# Substitutions in a nanobody against the bacterial beta sliding clamp

The starting design is a nanobody set against strands and neighbouring loops of the beta sliding clamp, the ring that holds bacterial DNA polymerase on DNA. All structures and binding outcomes here are model predictions, not measurements.

Target: MKIQGDYFEMVFPRPDYEFPDYRRILPTSFKTILEVNREELLETVNRSLGADKVRLTREDGVLSITGKIGEGNFTHKVNVAGEGEMKATYNPKFLRDALIAMDSELVTIGFVETNSPLQMTPEDGEGEKYLVMPIRDI

Starting design: QVQLVESGGGLVQAGDSLRLSCAASGRTDSIILMGWFRQAPGKERERVASIGIKSGTTDYADSVKGRFTISRDNAKRTLYLQMNTLKPEDTAVYYCAAIVVTLTRYWGQGTQVTVSS

In silico complex, binder last:
Amino acid sequence: MKIQGDYFEMVFPRPDYEFPDYRRILPTSFKTILEVNREELLETVNRSLGADKVRLTREDGVLSITGKIGEGNFTHKVNVAGEGEMKATYNPKFLRDALIAMDSELVTIGFVETNSPLQMTPEDGEGEKYLVMPIRDI
Amino acid sequence: QVQLVESGGGLVQAGDSLRLSCAASGRTDSIILMGWFRQAPGKERERVASIGIKSGTTDYADSVKGRFTISRDNAKRTLYLQMNTLKPEDTAVYYCAAIVVTLTRYWGQGTQVTVSS
């Protein structure tokens, strides 16, 4: 099953005339590249599923997932290898769906900027790409 | 394209040290992350250490923390793995890996490290 097409359709809530085919906006070069254990990230995302949205932030070599469940705030941290910084907001269910579609031990995450698609690639895949569109910051 | 060639493997005794090298060639200016992996017979390949090319930030598997050190030379063409206090369970083929800005991953051919009791 390809997740890539489903996430395109789900994460563009209001099509812009400039984006008639979401596949044409795929980035070809990333300034932030992270390598993370897939099951560790999936476990952390699963613990976050009670939130409507989560903030992913990478700073000082640590990836943090923050969000709100009811009136409670949470922060979960995952060790990641990589280069570059990251800050964006996502639907945790879309992150989970991308991660469960893979069966690799590691996932490579490509990130360009806050309002661009997050790209995930299994380390042993044949060029498969899993995209998660961000929730816009206001 | 990036090519990676490991060297420095061998047979050593428990407690010994060994230094692995990985020479990178080709389009090395596009490399953003490098690392070492290892695979023992009958086991899955596992990550040992990684280093970010611009930041120098390192990460290590728990099994090697405090014993292994990843580094690069100033010319940023050779990756090293200093392995101290070697144990029989460190016996494996060690692979160099690099990730470039397009997310493509490259692997070396591997070098054997054997640690006897």

Numbering is sequential along each chain, not by an antibody scheme. Residues belong to the binder unless marked as the target's.

In CDR1, Ile32 and Leu33 rest on the target's Ile33, Gly82 and Glu83. CDR2 hydrogen-bonds to target Glu83, while CDR3 lies across target Phe30 and Ile33 and reaches target Glu35. Each step alters the parent, the best design so far, and is compared with it.

## Step 1: serine 50 to phenylalanine, serine 55 to lysine

In CDR2, Ser50 grazes target Ala81, and Ser55 hydrogen-bonds to target Glu83. Put simply, the pair is predicted to make the binder stick far less tightly. No reliable pose emerges. Crowding by the ring or loss of the serine's hydrogen bond could be responsible.

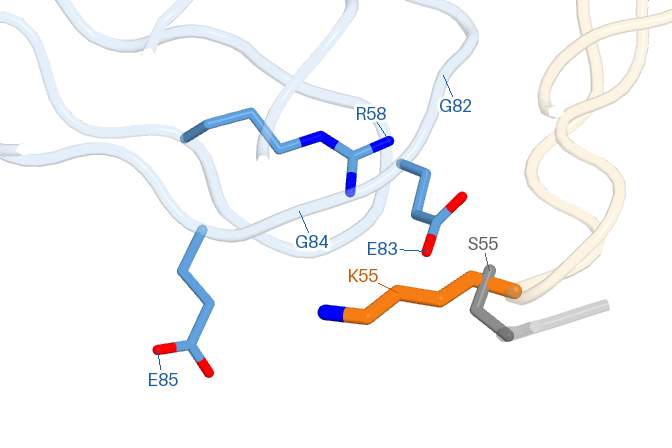
Serine 55 to lysine near target Glu83, with the old side chain gray, the new orange and target residues blue. Dashes in these pictures mark polar contacts in a single prediction; some don't hold up in repeat predictions, and the text doesn't count them.

## Step 2: valine 100 to tyrosine, threonine 102 to valine

These CDR3 residues only brush the target, Val100 at Ile33 and Thr102 at Thr28. The short version: likely much worse binding. The model cannot place the variant confidently, and such light contacts do not explain why.

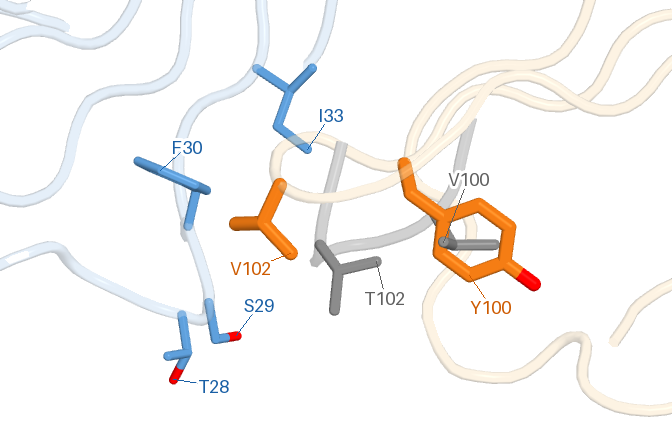
Valine 100 to tyrosine and threonine 102 to valine, overlaid on the parent's pose near target Thr28 and Ile33.

## Step 3: valine 101 to lysine, leucine 103 to methionine

Val101 pairs backbone to backbone with target Phe30, and Leu103 packs against the target's Phe30, Ile33, Gly110 and Gln119. The model estimates that these substitutions greatly diminish binding. No convincing pose remains; two long, flexible side chains may unsettle CDR3.

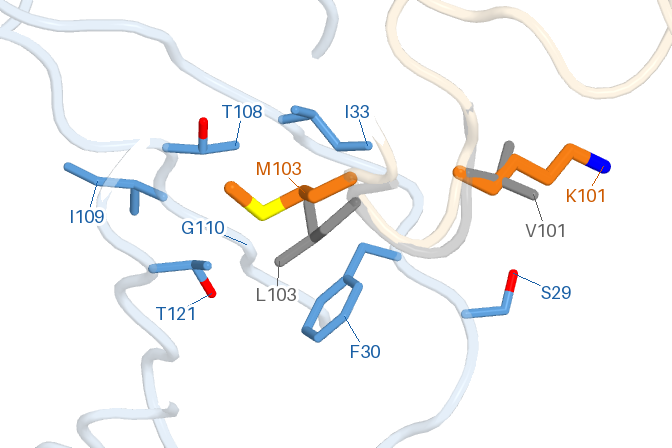
Valine 101 to lysine and leucine 103 to methionine, overlaid on the parent's pose near target Phe30 and Ile33.

## Step 4: isoleucine 32 to leucine, threonine 102 to serine

Ile32 lies against target Ile33 and Glu83, while Thr102 skims target Thr28. In the prediction, this variant outperforms the parent, and it becomes the new parent.

Leu32 now packs on target Lys31 and Ile33, Ser102 brushes target Thr28 and Phe30, and Ile99 gains target Thr108. Both substitutions remove a branch next to the backbone, which may let the loops settle, though neither can be credited alone.

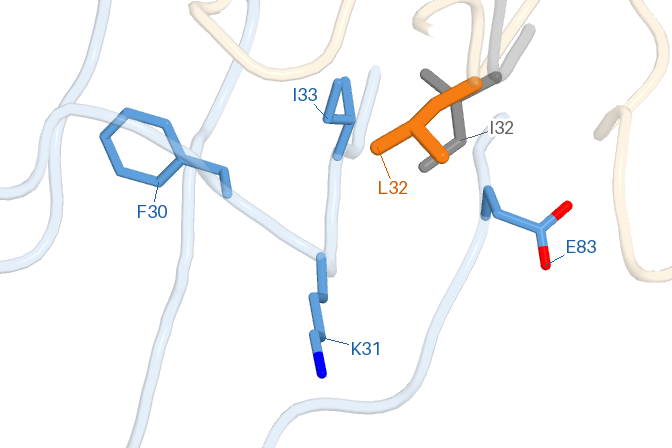
Isoleucine 32 to leucine, beside target Lys31, Ile33 and Glu83.

## Step 5: leucine 32 to isoleucine, serine 50 to asparagine

Leu32 rests on target Lys31 and Ile33; Ser50 hardly reaches target Ala81. It seems from the model that this variant binds far less strongly than the parent. It has no dependable pose. Since isoleucine allowed one in the starting design, suspicion falls partly on the larger Asn50.

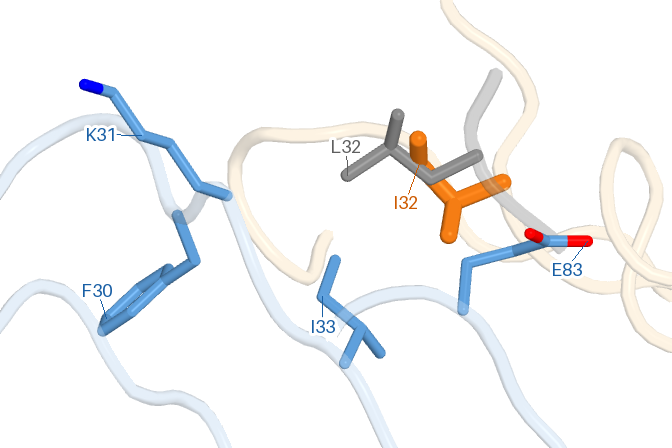
Leucine 32 to isoleucine, near target Lys31 and Ile33.

## Step 6: leucine 33 to valine, arginine 105 to lysine

Leu33 covers target Gly82. Arg105, in CDR3, forms a salt bridge with target Glu35 and a hydrogen bond to target Thr108. With these substitutions, predicted binding suffers badly, and no trustworthy pose is found. Both keep their chemical class but shorten the side chain, so reach may matter.

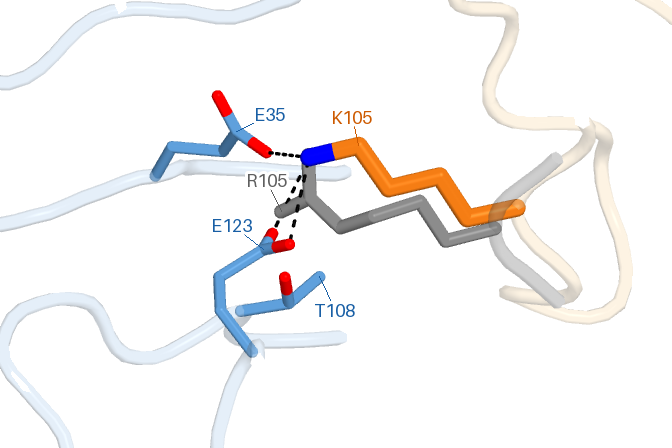
Arginine 105 to lysine, near target Glu35 and Thr108.

## Step 7: valine 101 to glutamate, leucine 103 to proline

Val101 holds the backbone pairing with target Phe30, and Leu103 spreads over the adjacent patch. In plain terms, the variant is expected to stick less tightly.

Glu101 keeps the pairing and adds a hydrogen bond to target Ser29. Pro103 retains target Phe30 and Ile33 but loses Gly110 and Gln119. Proline's rigid backbone or the cost of partly burying a charge may outweigh the new bond.

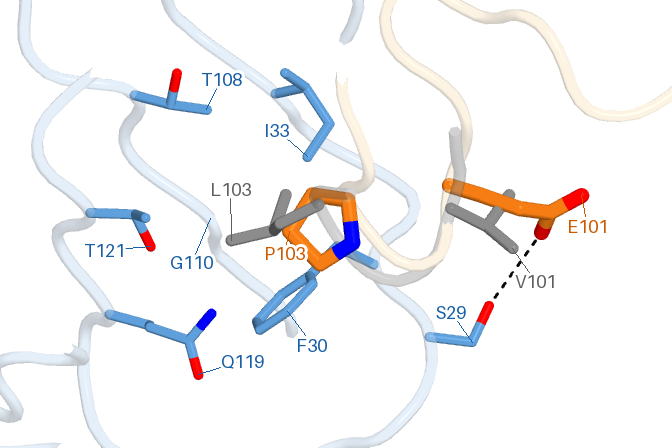
Valine 101 to glutamate and leucine 103 to proline, near target Ser29, Phe30 and Ile33.

## Step 8: leucine 32 to lysine, glycine 52 to asparagine

Leu32 packs on target Lys31 and Ile33, and Gly52, in CDR2, just meets target Gly82 and Glu83. In brief: probably far worse binding. The model settles on no pose. Lysine brings charge to a greasy contact, and asparagine may not fit where glycine sat.

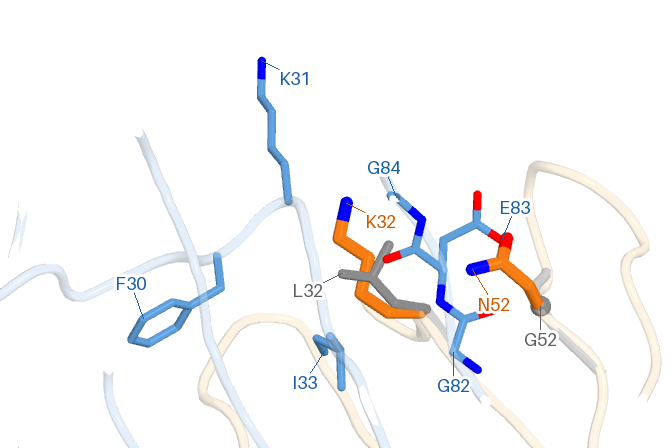
Leucine 32 to lysine and glycine 52 to asparagine, overlaid on the parent's pose near target Ile33 and Glu83.

## Step 9: isoleucine 53 to arginine, valine 101 to methionine

Both old residues make backbone hydrogen bonds, Ile53 to target Glu83 and Val101 to target Phe30. The model estimates sharply diminished binding and offers no credible pose. The new residues could in principle make the same bonds, so the original side chains may help shape the loops.

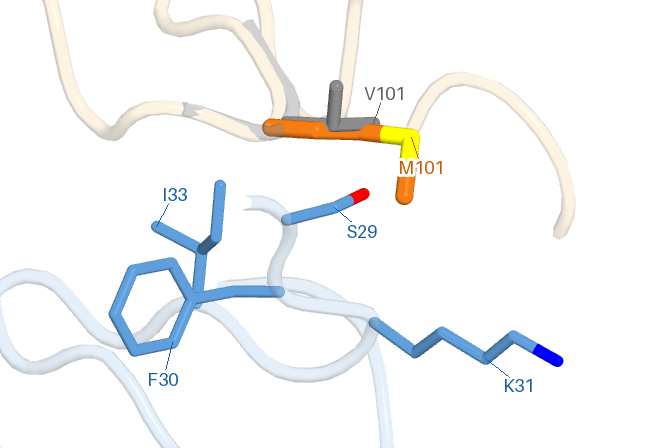
Valine 101 to methionine, overlaid on the parent's pose near target Phe30.

## Step 10: serine 55 to tyrosine, isoleucine 99 to leucine

Ser55 bonds to target Glu83 through backbone and side chain, while Ile99 packs on target Ile33 and Thr108. This variant is predicted to underperform the parent.

Tyr55 trades the side-chain bond for packing, and Leu99 loses target Ile33. Contacts appear elsewhere, including Gly56 with target Glu83, but Val101 no longer pairs with target Phe30. The binder appears to shift at CDR3's expense.

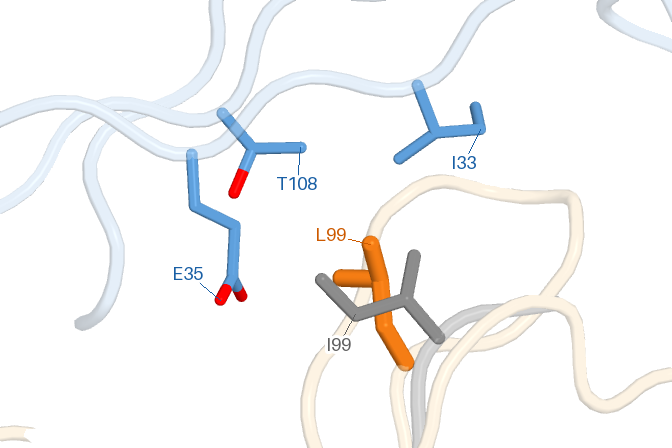
Isoleucine 99 to leucine, near target Ile33 and Thr108.

## Step 11: lysine 54 to asparagine, leucine 103 to alanine

Lys54 packs against target Glu83 and bonds to it through the backbone. Leu103 touches the target's Phe30, Ile33, Gly110 and Gln119. The modelled variant seems to bind more strongly than the parent, and takes its place.

Asn54 keeps only the backbone bond, and Ala103 packs only on target Phe30. Leu32 now lies on target Ile33 and Glu83. The contacts do not explain the gain, though smaller side chains may ease the fit.

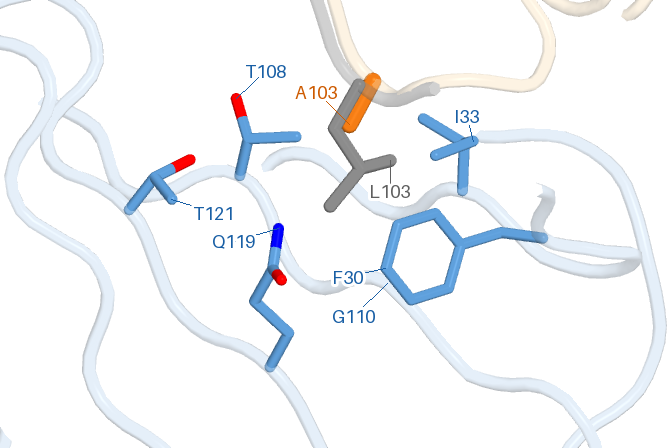
Leucine 103 to alanine, near target Phe30, Ile33 and Gln119.

## Step 12: leucine 32 to lysine, leucine 33 to serine

Leu32 sits on target Ile33 and Glu83, and Leu33 on target Gly82. Here computed binding suffers severely.

Lys32 keeps its packing and adds a hydrogen bond to the backbone of target Lys31. Ser33 scarcely reaches target Gly82, however, and Asp59 leaves target Ala81. The new bond probably cannot repay the lost hydrophobic cover.

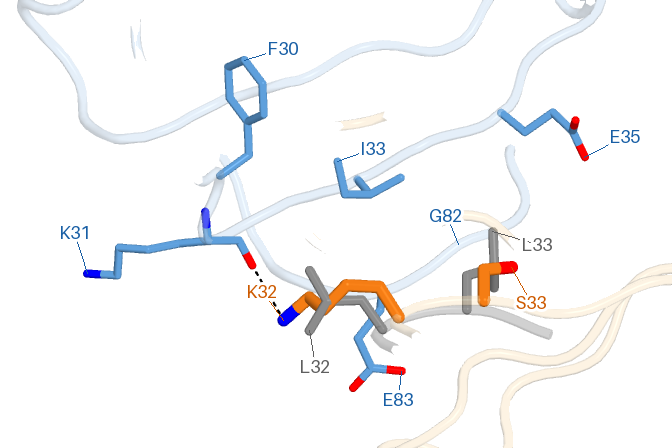
Leucine 32 to lysine and leucine 33 to serine, near target Lys31, Ile33 and Gly82.

## Step 13: valine 101 to threonine, arginine 105 to histidine

Val101 pairs with target Phe30, and Arg105 bridges to target Glu35. Simply put, the predicted grip becomes much weaker.

Thr101 preserves the pairing. His105 packs on target Thr108 and Glu123 but offers target Glu35 only a hydrogen bond. Histidine is mostly uncharged, so the lost salt bridge is a plausible cause, although Thr101 may contribute.

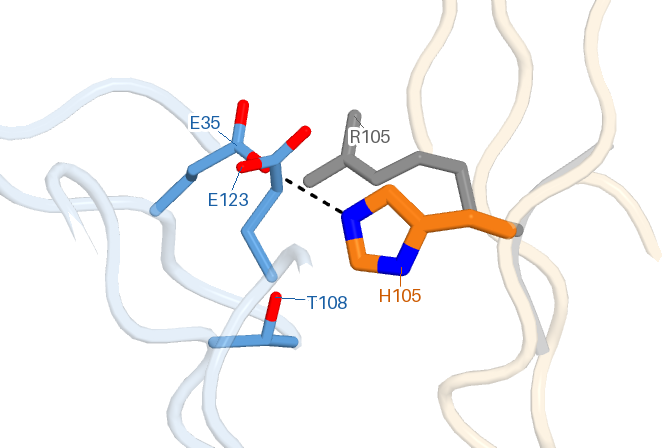
Arginine 105 to histidine, near target Glu35, Thr108 and Glu123.

## Step 14: glycine 52 to serine, serine 55 to asparagine

Gly52 grazes target Gly82 and Glu83, while Ser55 hydrogen-bonds to that glutamate. The short version is that binding is likely far worse.

Ser52 and Asn54 gain hydrogen bonds to target Glu83, but Asn55 nearly loses touch with it. Leu32 also leaves that residue, and Asp59 leaves target Ala81. The geometry of the original bonds seems to matter more than having polar groups nearby.

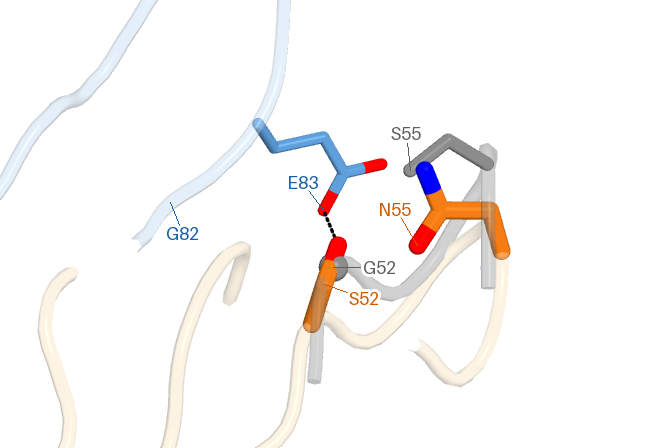
Glycine 52 to serine and serine 55 to asparagine, beside target Gly82 and Glu83.

## Step 15: leucine 32 to phenylalanine, glycine 52 to leucine

Leu32 packs on target Ile33 and Glu83, with Gly52 lightly touching target Gly82 and Glu83. The model estimates a large loss of binding and cannot dock the variant with confidence. The added bulk may crowd this strand of the target.

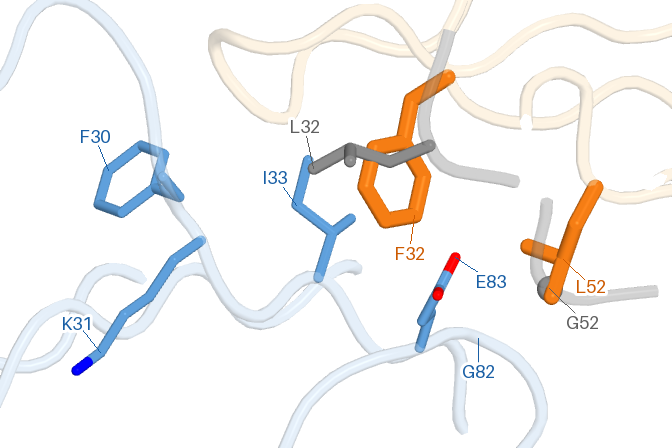
Leucine 32 to phenylalanine and glycine 52 to leucine, overlaid near target Ile33, Gly82 and Glu83.

## The final design and what the target favors

The best design comes from step 11 and carries Leu32, Asn54, Ser102 and Ala103. It is predicted to bind far better than the start, with moderate confidence in its interface.

Final design: QVQLVESGGGLVQAGDSLRLSCAASGRTDSILLMGWFRQAPGKERERVASIGINSGTTDYADSVKGRFTISRDNAKRTLYLQMNTLKPEDTAVYYCAAIVVSATRYWGQGTQVTVSS

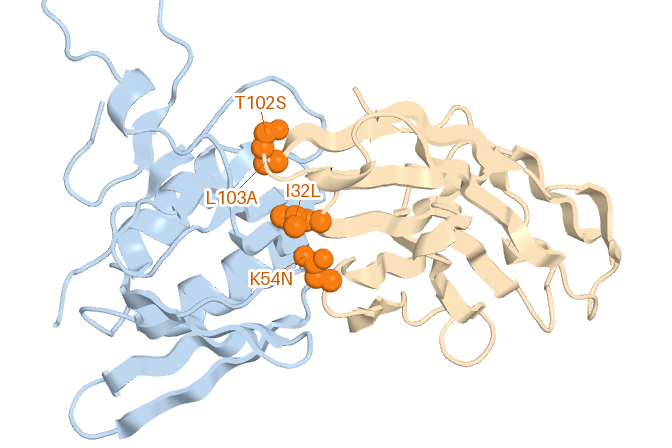
The final complex, target pale blue and binder pale orange, with side chains that differ from the start as orange spheres.

Because substitutions came in pairs, each single-position preference is an inference. The predictions favor medium-sized hydrophobic residues: Leu32 and Ile99 on target Ile33, and Leu33 over target Gly82. They favor backbone bonds from residues 53 to 55 to target Glu83, with glycine at 52 and serine at 55. In CDR3, they favor Val101 paired with target Phe30, small residues at 102 and 103, and Arg105 bridging to target Glu35.

The framework adds Phe37 on target Leu106 and a salt bridge from Arg47 to target Glu35. Its Glu44 lies near the like-charged target Glu105, a possible repulsion that no step tests.

The predictions argue against enlarging positions 50, 52 or 55, shortening Leu33 or Arg105, replacing Val101, and treating an extra hydrogen bond as a gain in itself.